Q: The target is a DUF2283 domain-containing protein from Hyphomicrobiales, and the binder is an antibody Fv.

Target sequence: MKTHYDPEADALYLRFADSTVAESEEVRPSVVFDFDAEGRIIAVEILDASEQLASGVHLRAFVAVAA

Starting design: VH: QVQLVQSGAEVKKPGASVKVSCKASGYTPYIYYDHWVRQAPGQGLEWMGYIVSRTGNTKYAQNFQDRVTMTRDTSISTAYMELSRLRSDDTAVYYCARAPFGGEYMYAFAYWGQGTTVTVSS VL: DIVMSQSPSSLSASVGDRVTITCKSSQSVYDSNYDLNLLAWYQQKPGKSPKLLIYWGSNLASGVPDRFSGSGSGTDFTLTISSLQPEDFATYYCQQRYSPITFGQGTKLEIK

In silico complex, binder last:
């Protein structure tokens, strides 16, 4: 699973598969699912992540790190 | 699939301000960055900063920090860049560019406006 | 700031030539969480806005001819045009997205 969090956007991206994104749907406010051509979920985009995620989620663990 | 159309050319005197608009049409992802990049005559590309679509949060390049303001009006799909206290070396073409947060093209400047020429002269 | 150094600054080549442009970053632009290089290549023709060619170091953008390719990792990246065409006269820029965003100084390609 590939992840990144942008603290300036307060947005979290979780990618479960490397398939091409065929379409996207906002399934609830500030939560967007990305789908492949067969309609299967391949990623989730979460806006306002610091406010929407349950307490105890450590968003800093998902911030990009230079190798 | 997205078009970015910028406001027209401007001629300004030193000390003035300029505000450039960038209107989007077509399909827009829910989360994106609107970047501003300028290019002085015969020179390379210089990143000025961005604004985040949904939050309005901004990040400015350090050498523009005290003179630039980026805003947006999501109701008309338009981003703005205002540069104050203009100098002759601010003469350039100013571009808006859009990068998605996720999905295909993540972080890449996939869509560019046509550019706005700003001339600063006495 | 990450400095992006392109080489050469300019070159002349003939139609059909293989052209290689390099870009070196002062720090790695590899994102280990996402497992990709935050590196893009743009083409800019005179009087026009830049156009995305390559994203994530090696991925070809939609509508870009397959004679363009990107390679490299970490700090060293290459844009290759396998068989130069007359419409490839342009300036090419590499760009990193880490932070703050910086561009290479550009490579001007002239066709003989």
């Amino acid at each position: 699973m590939k992840t990144h969090y942008d603290p300036e956007a307060d947005a979290l991206y979780l990618r479960f598969a490397d398939s091409t994104v065929a379409e996207s749907e906002e399934v609830r406010p500030s939560v967007v699912f990305d789908f492949d051509a067969e309609g299967r979920i391949i990623a989730v985009e979460i806006l306002d992540a610091s406010e929407q995620l349950a307490s105890g989620v450590h968003l800093r663990a998902f911030v990009a790190v230079a190798a | 699939q997205v078009q970015l159309v910028q406001s027209g050319a401007e001629v300004k005197k030193p000390g003035a301000s300029v505000k450039v608009s960038c209107k989007a049409s077509g399909y827009t992802p829910y989360i994106y960055y609107d970047h501003w990049v300028r290019q002085a005559p015969g020179q390379g590309l210089e990143w000025m900063g961005y604004i985040v679509s949904r939050t309005g949060n901004t990040k400015y390049a350090q050498n523009f920090q005290d003179r630039v303001t980026m805003t947006r009006d999501t109701s008309i799909s338009t981003a703005y860049m205002e540069l104050s206290r203009l100098r002759s070396d601010d003469t350039a073409v100013y571009y808006c560019a859009r990068a998605p947060f996720g999905g295909e093209y993540m972080y890449a400047f996939a869509y560019w406006g046509q550019g706005t020429t700003v001339t600063v002269s006495s | 700031d990450i400095v992006m150094s392109q080489s050469p600054s300019s070159l002349s080549a003939s139609v059909g030539d293989r052209v290689t442009i390099t870009c070196k970053s002062s720090q790695s632009v590899y994102d280990s969480n996402y497992d990709l290089n935050l590196l893009a290549w743009y083409q800019q023709k005179p009087g026009k806005s830049p156009k995305l060619l390559i994203y994530w170091g090696s991925n070809l953008a939609s509508g870009v001819p397959d004679r363009f390719s990107g390679s490299g990792s970490g700090t060293d990246f290459t844009l290759t045009i396998s068989s130069l065409q007359p419409e490839d006269f342009a300036t090419y820029y590499c760009q990193q997205r880490y932070s703050p965003i910086t561009f290479g100084q550009g490579t001007k390609l002239e066709i003989k």

How does this design sit on the target?

A: Everything said here about structures and binding comes from computed predictions, not measurements. Binder residues carry H: or L: for the heavy or light chain, target residues have no prefix, and numbering is sequential along each chain.

In CDR-H3, H:F101 lies against H4, A11, L12 and Y13 on the target's strands. CDR-H1 reaches E26, V32 and L47, while CDR-H2 meets the loop at E8 and A9. The light chain touches both ends of the target sequence.

Q: The first trial is H:E104D in CDR-H3, where the glutamate rests against T20. Gain, loss or no change?

A: A large predicted gain, and this becomes the working design. The aspartate keeps the T20 contact, forms a salt bridge with R15, and both touches V21 and hydrogen-bonds to its backbone. The charge is unchanged, so the shorter side chain probably places the carboxylate better.

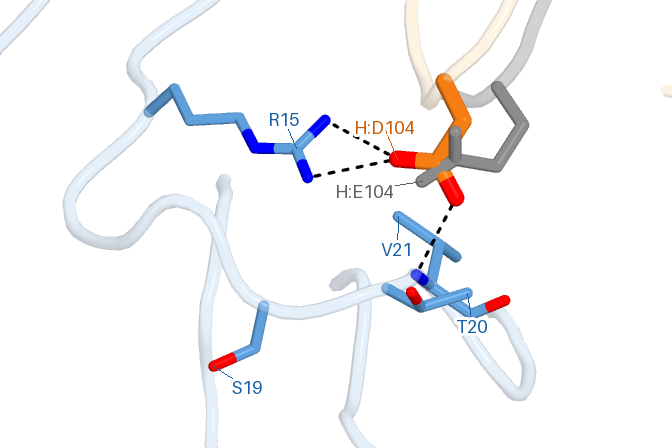
H:E104D is shown with the old side chain gray, the new one orange, and target residues R15, S19, T20 and V21 blue. Here and below, any dashes link polar atoms that lie close in one sampled model; only those that persist from model to model count as bonds in the text.

Q: In CDR-H1, H:I31 touches A9 and L47; in CDR-L1, L:N33 hydrogen-bonds to the V63 backbone. Does H:I31V/L:N33E improve recognition of the target?

A: No, predicted recognition worsens greatly, and the pair is dropped. The valine retains only L47, while the glutamate loses the backbone bond and merely grazes T3. Glutamate's side chain cannot donate a hydrogen bond as asparagine's does, which may matter, but neither mutation is tested alone.

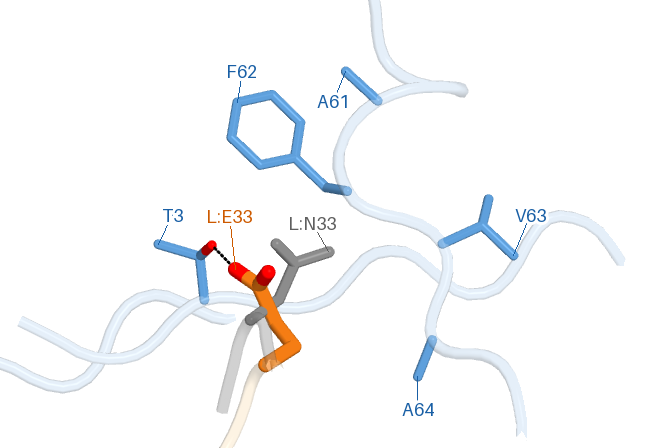
L:N33E is shown near target residues T3, F62, V63 and A64.

Q: H:I31A/L:D31N changes that same isoleucine, along with a CDR-L1 aspartate lying against A64. Does it compromise recognition?

A: No, recognition is predicted to improve, and both mutations are carried forward. The H:A31 backbone hydrogen-bonds to E45, and L:N31 bonds to the A64 backbone. Nearby, L:N33 gains a bond to the T3 backbone, and H:Y30 gives up its packing against S24, E26 and V32. Both loops may settle differently, so the credit belongs to the pair.

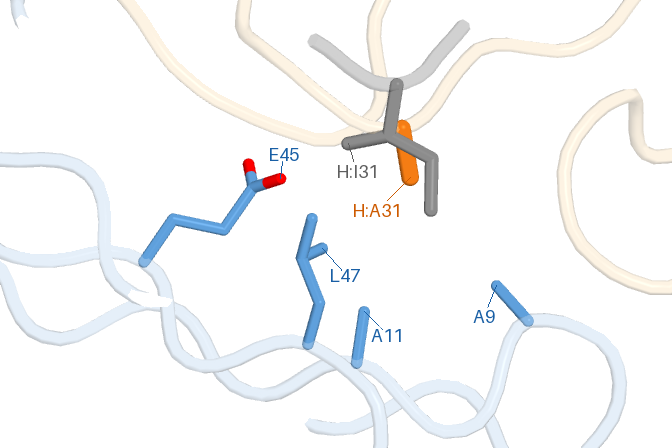
H:I31A is shown with target residues A9, A11, E45 and L47.

Q: H:Y30 in CDR-H1 now hydrogen-bonds to S24 and D34 and leans on D34 and E45. What would you expect H:Y30R to do to binding strength, if anything?

A: Probably strengthen it, so it joins the working design. The arginine keeps the S24 bond, lies against V32 and E45, and forms salt bridges with D34 and E45. A positive charge likely suits these neighbouring acids better than a neutral ring does.

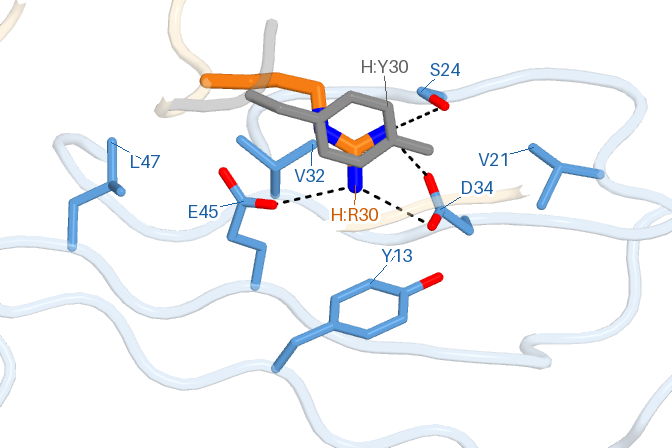
H:Y30R is shown with target residues S24, V32, D34 and E45.

Q: H:G102 in CDR-H3 only brushes Y13 and E45. Describe how the H:G102Y variant binds compared with the working design.

A: It is predicted to bind more weakly, so glycine stays. The tyrosine does press against Y13 and E45, and some contacts appear elsewhere, but H:F101 loses Y5 and CDR-H2 loses some of its hold on S30 and E8. The added bulk or reduced backbone freedom may disturb the surrounding fit.

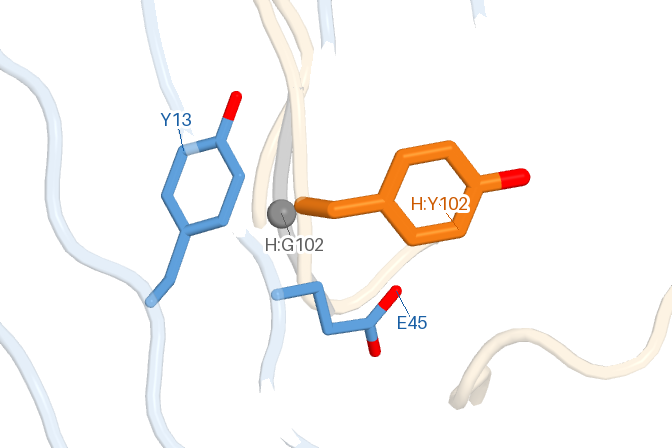
H:G102Y is shown beside target residues Y13 and E45.

Q: L:Y34 in CDR-L1 covers K2, T3 and H4, and hydrogen-bonds to both the backbone and side chain of H4. Gain, loss or no change from L:Y34D?

A: A predicted loss, and tyrosine is retained. The aspartate still touches and bonds to H4, but the K2 and T3 contacts and the backbone bond disappear. A small charged group probably cannot cover this strand as a ring does.

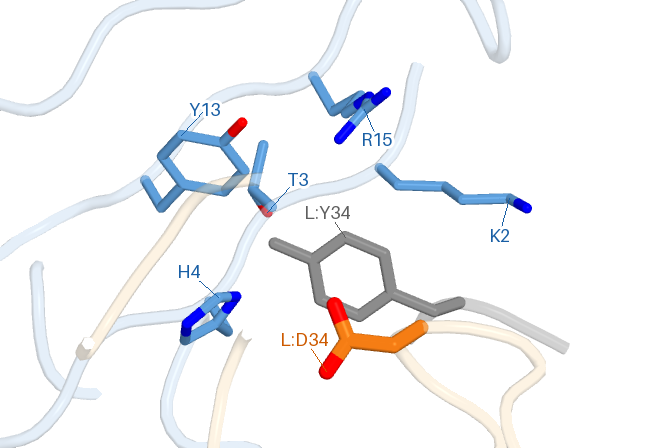
L:Y34D is shown with target residues K2, T3, H4 and Y13.

Q: H:R30 pairs with D34 and E45 and also contacts S24 and V32. Does H:R30V confer improved recognition?

A: No, modelled recognition worsens, and arginine stays. Valine keeps only a packing contact with E45. Being short and nonpolar, it cannot replace the salt bridges, which supports the idea that this patch prefers a long, positive side chain.

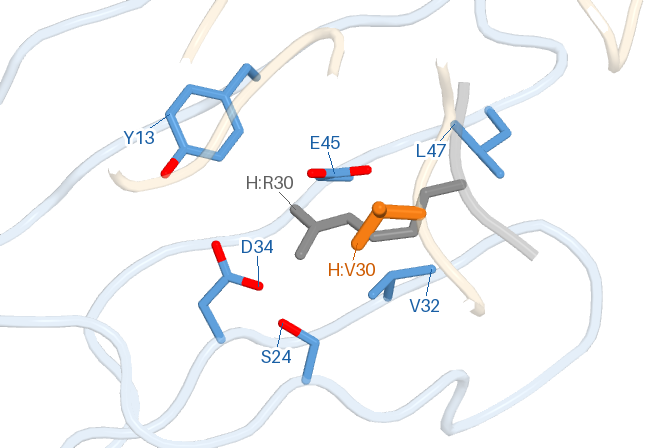
H:R30V is shown with target residues S24, V32, D34 and E45.

Q: Its neighbour H:P29 sits against E26. Does H:P29N compromise recognition?

A: No, predicted recognition is essentially unaffected, and the working design keeps proline. The asparagine maintains the E26 contact and adds a hydrogen bond to it. That bond may do little more than replace those both groups would make with water.

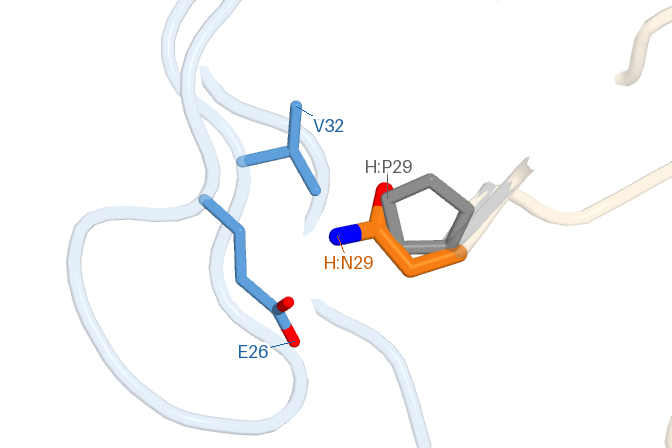
H:P29N is shown near target residues E26 and V32.

Q: L:Y98 in CDR-L3 shares a backbone-to-backbone hydrogen bond with A66. What would you expect L:Y98I to do to binding strength?

A: Probably nothing much, so it is not adopted. The isoleucine loses the bond and only skims V65 and A66. This hold on the target's tail seems to contribute little.

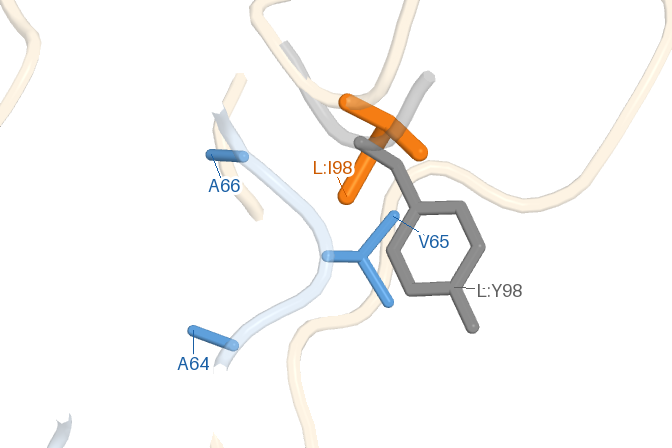
L:Y98I is shown with target residues A64, V65 and A66.

Q: H:K59 in CDR-H2 now makes only glancing contact with E8 and A67. How does the H:K59R variant bind compared with the working design?

A: It is expected to bind about equally well, and lysine remains. The arginine rests on A67 and hydrogen-bonds to the backbones of A66 and A67. These residues end the target chain and may be too mobile for the extra bonds to pay off.

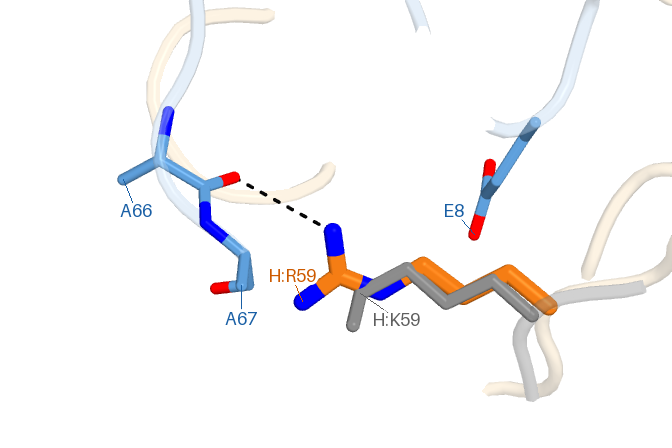
H:K59R is shown with target residues E8, A66 and A67.

Q: Back to L:Y34, which spans K2, T3 and H4 and bonds to H4. Gain, loss or no change from L:Y34F?

A: No appreciable change is predicted, so tyrosine stays. The phenylalanine lies against H4, A64 and V65, and its backbone bonds to K2. Set beside the aspartate result, this suggests that the aromatic ring matters more than the hydroxyl.

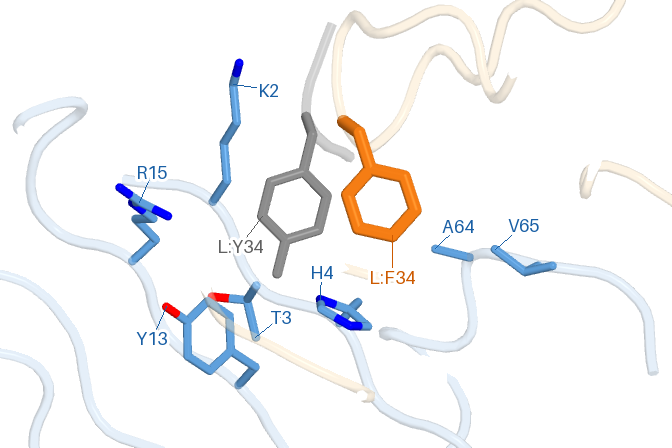
L:Y34F is shown with target residues K2, H4, A64 and V65.

Q: H:M106 in CDR-H3 rests on H4, and L:R97 in CDR-L3 now just grazes V65. Does H:M106N/L:R97M improve recognition?

A: No, computed recognition worsens, and neither mutation is kept. Neither new residue holds a lasting contact with the target, and H:F101 loses its backbone bond to H4. Poorer packing around H4 is a plausible cause, though this trial cannot separate the two mutations.

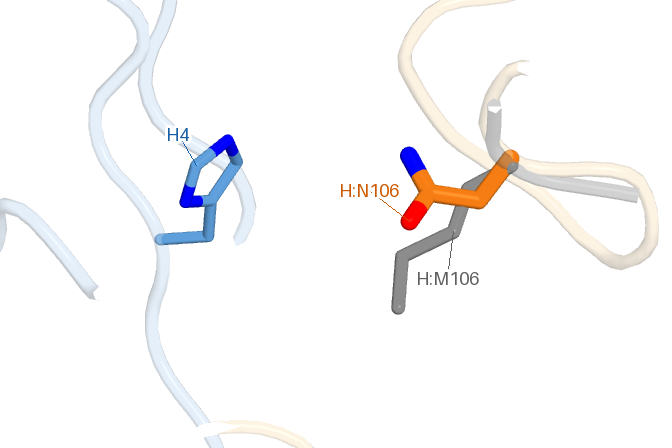
H:M106N is shown beside target residue H4.

Q: Does L:Y98L, replacing the tyrosine whose backbone bonds to A66, compromise recognition?

A: No, recognition is predicted to stay about level, and the working design is unchanged. The leucine has no persistent target contact. As with isoleucine, the ring and the A66 bond appear dispensable.

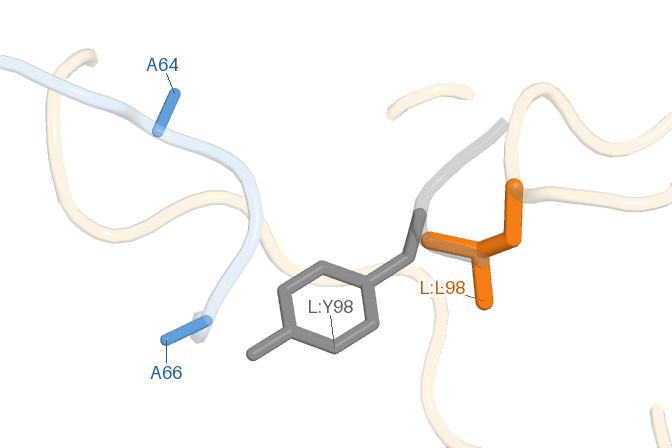
L:Y98L is shown near target residues A64 and A66.

Q: H:N57 in CDR-H2 touches E8 and bonds to its backbone. H:D104 pairs with R15 and holds the loop at T20 and V21. What would you expect H:N57Y/H:D104F to do to binding strength?

A: Probably weaken it greatly, so the pair is set aside. The tyrosine still touches E8 and hydrogen-bonds to it. The phenylalanine lies against V21 and A22 but forfeits the R15 salt bridge and the V21 backbone bond. Losing that carboxylate is a likely cause, given the first trial, although H:N57Y may contribute.

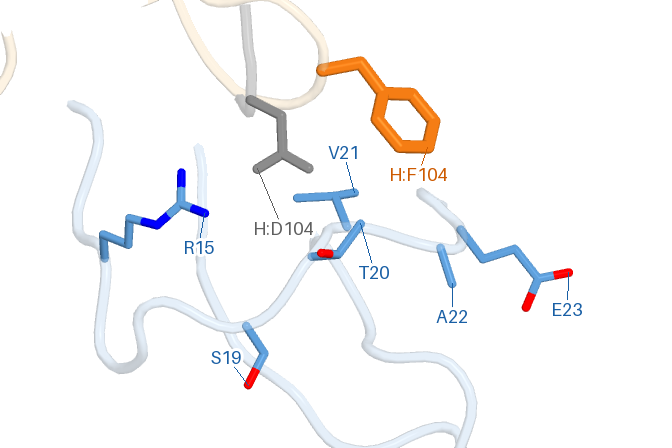
H:D104F is shown with target residues R15, T20, V21 and A22.

Q: H:R54 in CDR-H2 bonds to S30, leans on L47 and forms a salt bridge with D48. Describe how the H:R54G variant binds compared with the working design.

A: It is predicted to bind much as the working design does, and is not carried forward. Glycine keeps none of those interactions, so the contacts do not explain the result.

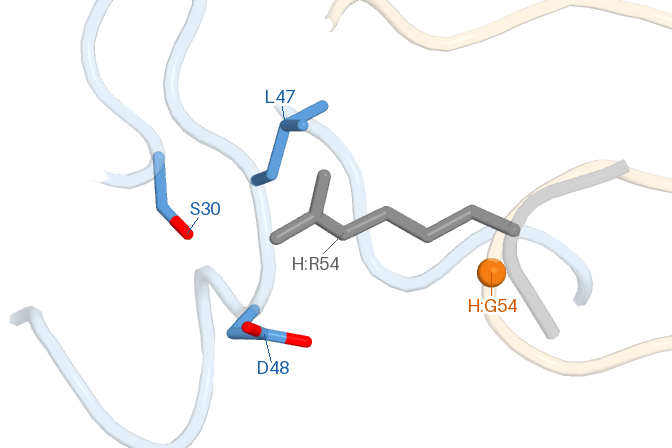
H:R54G is shown with target residues S30, L47 and D48.

Q: H:F101 nestles among H4, Y5, D6, A11, L12, Y13 and E45, with its backbone bonded to H4. Gain, loss or no change from H:F101M?

A: No real change in the prediction, and phenylalanine remains. Methionine preserves the backbone bond and all of that packing except with Y5. A large, flexible hydrophobic side chain can apparently fill this site about as well as the ring.

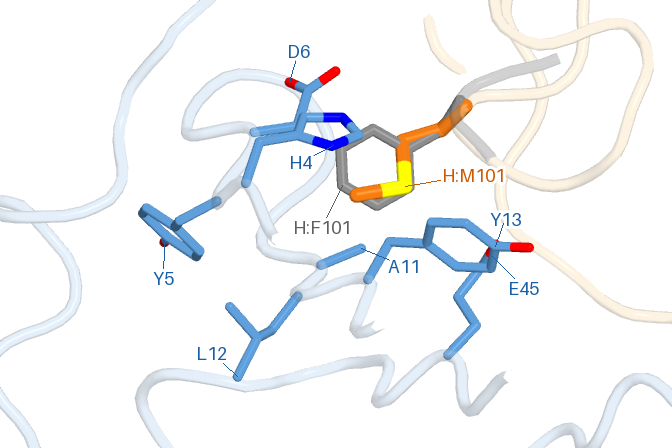
H:F101M is shown with target residues H4, Y5, D6, A11, L12, Y13 and E45.

Q: L:R97 has only its faint contact with V65. Does L:R97V confer improved recognition?

A: No, predicted recognition is about the same, so arginine stays. The valine makes no stable contact with the target. Since the arginine seems expendable, suspicion for the H:M106N/L:R97M loss leans toward H:M106N, though valine and methionine need not behave alike.

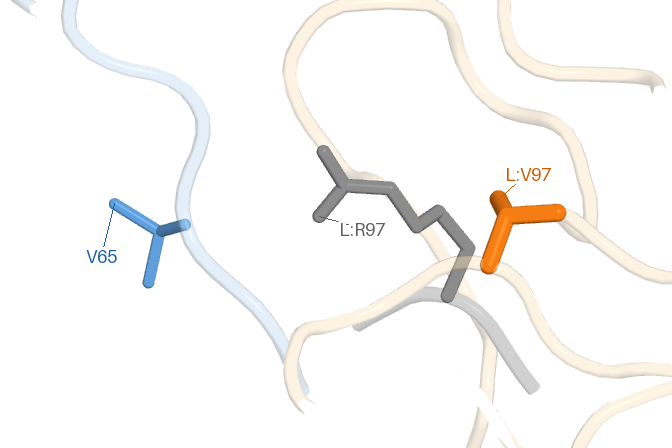
L:R97V is shown near target residue V65.

Q: Which design ranks best overall?

A: The one carrying H:Y30R/H:I31A/H:E104D/L:D31N. It is predicted to bind far better than the starting design, and its interface is modelled with confidence.

Final design: VH: QVQLVQSGAEVKKPGASVKVSCKASGYTPRAYYDHWVRQAPGQGLEWMGYIVSRTGNTKYAQNFQDRVTMTRDTSISTAYMELSRLRSDDTAVYYCARAPFGGDYMYAFAYWGQGTTVTVSS VL: DIVMSQSPSSLSASVGDRVTITCKSSQSVYNSNYDLNLLAWYQQKPGKSPKLLIYWGSNLASGVPDRFSGSGSGTDFTLTISSLQPEDFATYYCQQRYSPITFGQGTKLEIK

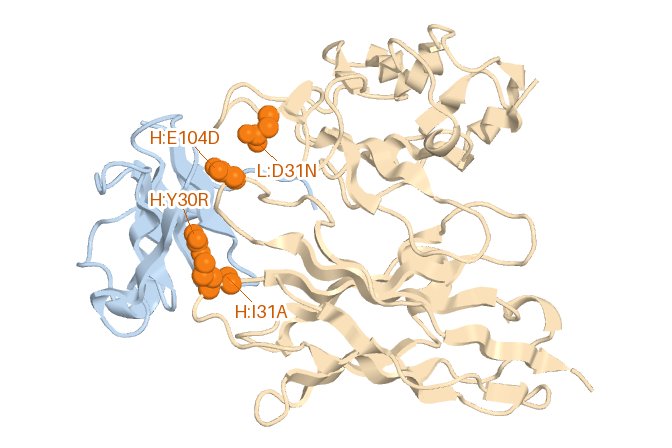
The whole final complex is shown with the target pale blue, the binder pale orange, and the side chains that differ from the start as orange spheres.

Q: What does this target want from a binder?

A: The predictions favor well-placed complementary charges: a short acid at H:104 facing R15 and the V21 backbone, and arginine at H:30 facing D34 and E45. They also favor a large hydrophobic residue at H:101, either phenylalanine or methionine, and an aromatic ring at L:34 beside H4. Alanine at H:31 and asparagine at L:31 are favored as a pair. Keeping L:N33 and H:M106 looks prudent, although that evidence comes only from combined mutations.

The predictions argue against tyrosine in place of H:G102, valine at H:30, aspartate at L:34 and probably a hydrophobic ring at H:104. The single substitutions tried at H:29, H:54, H:59, L:97 and L:98 make little difference, even when they add hydrogen bonds or remove a salt bridge. Predicted binding seems to depend more on charge and fit at the key positions than on simply adding contacts.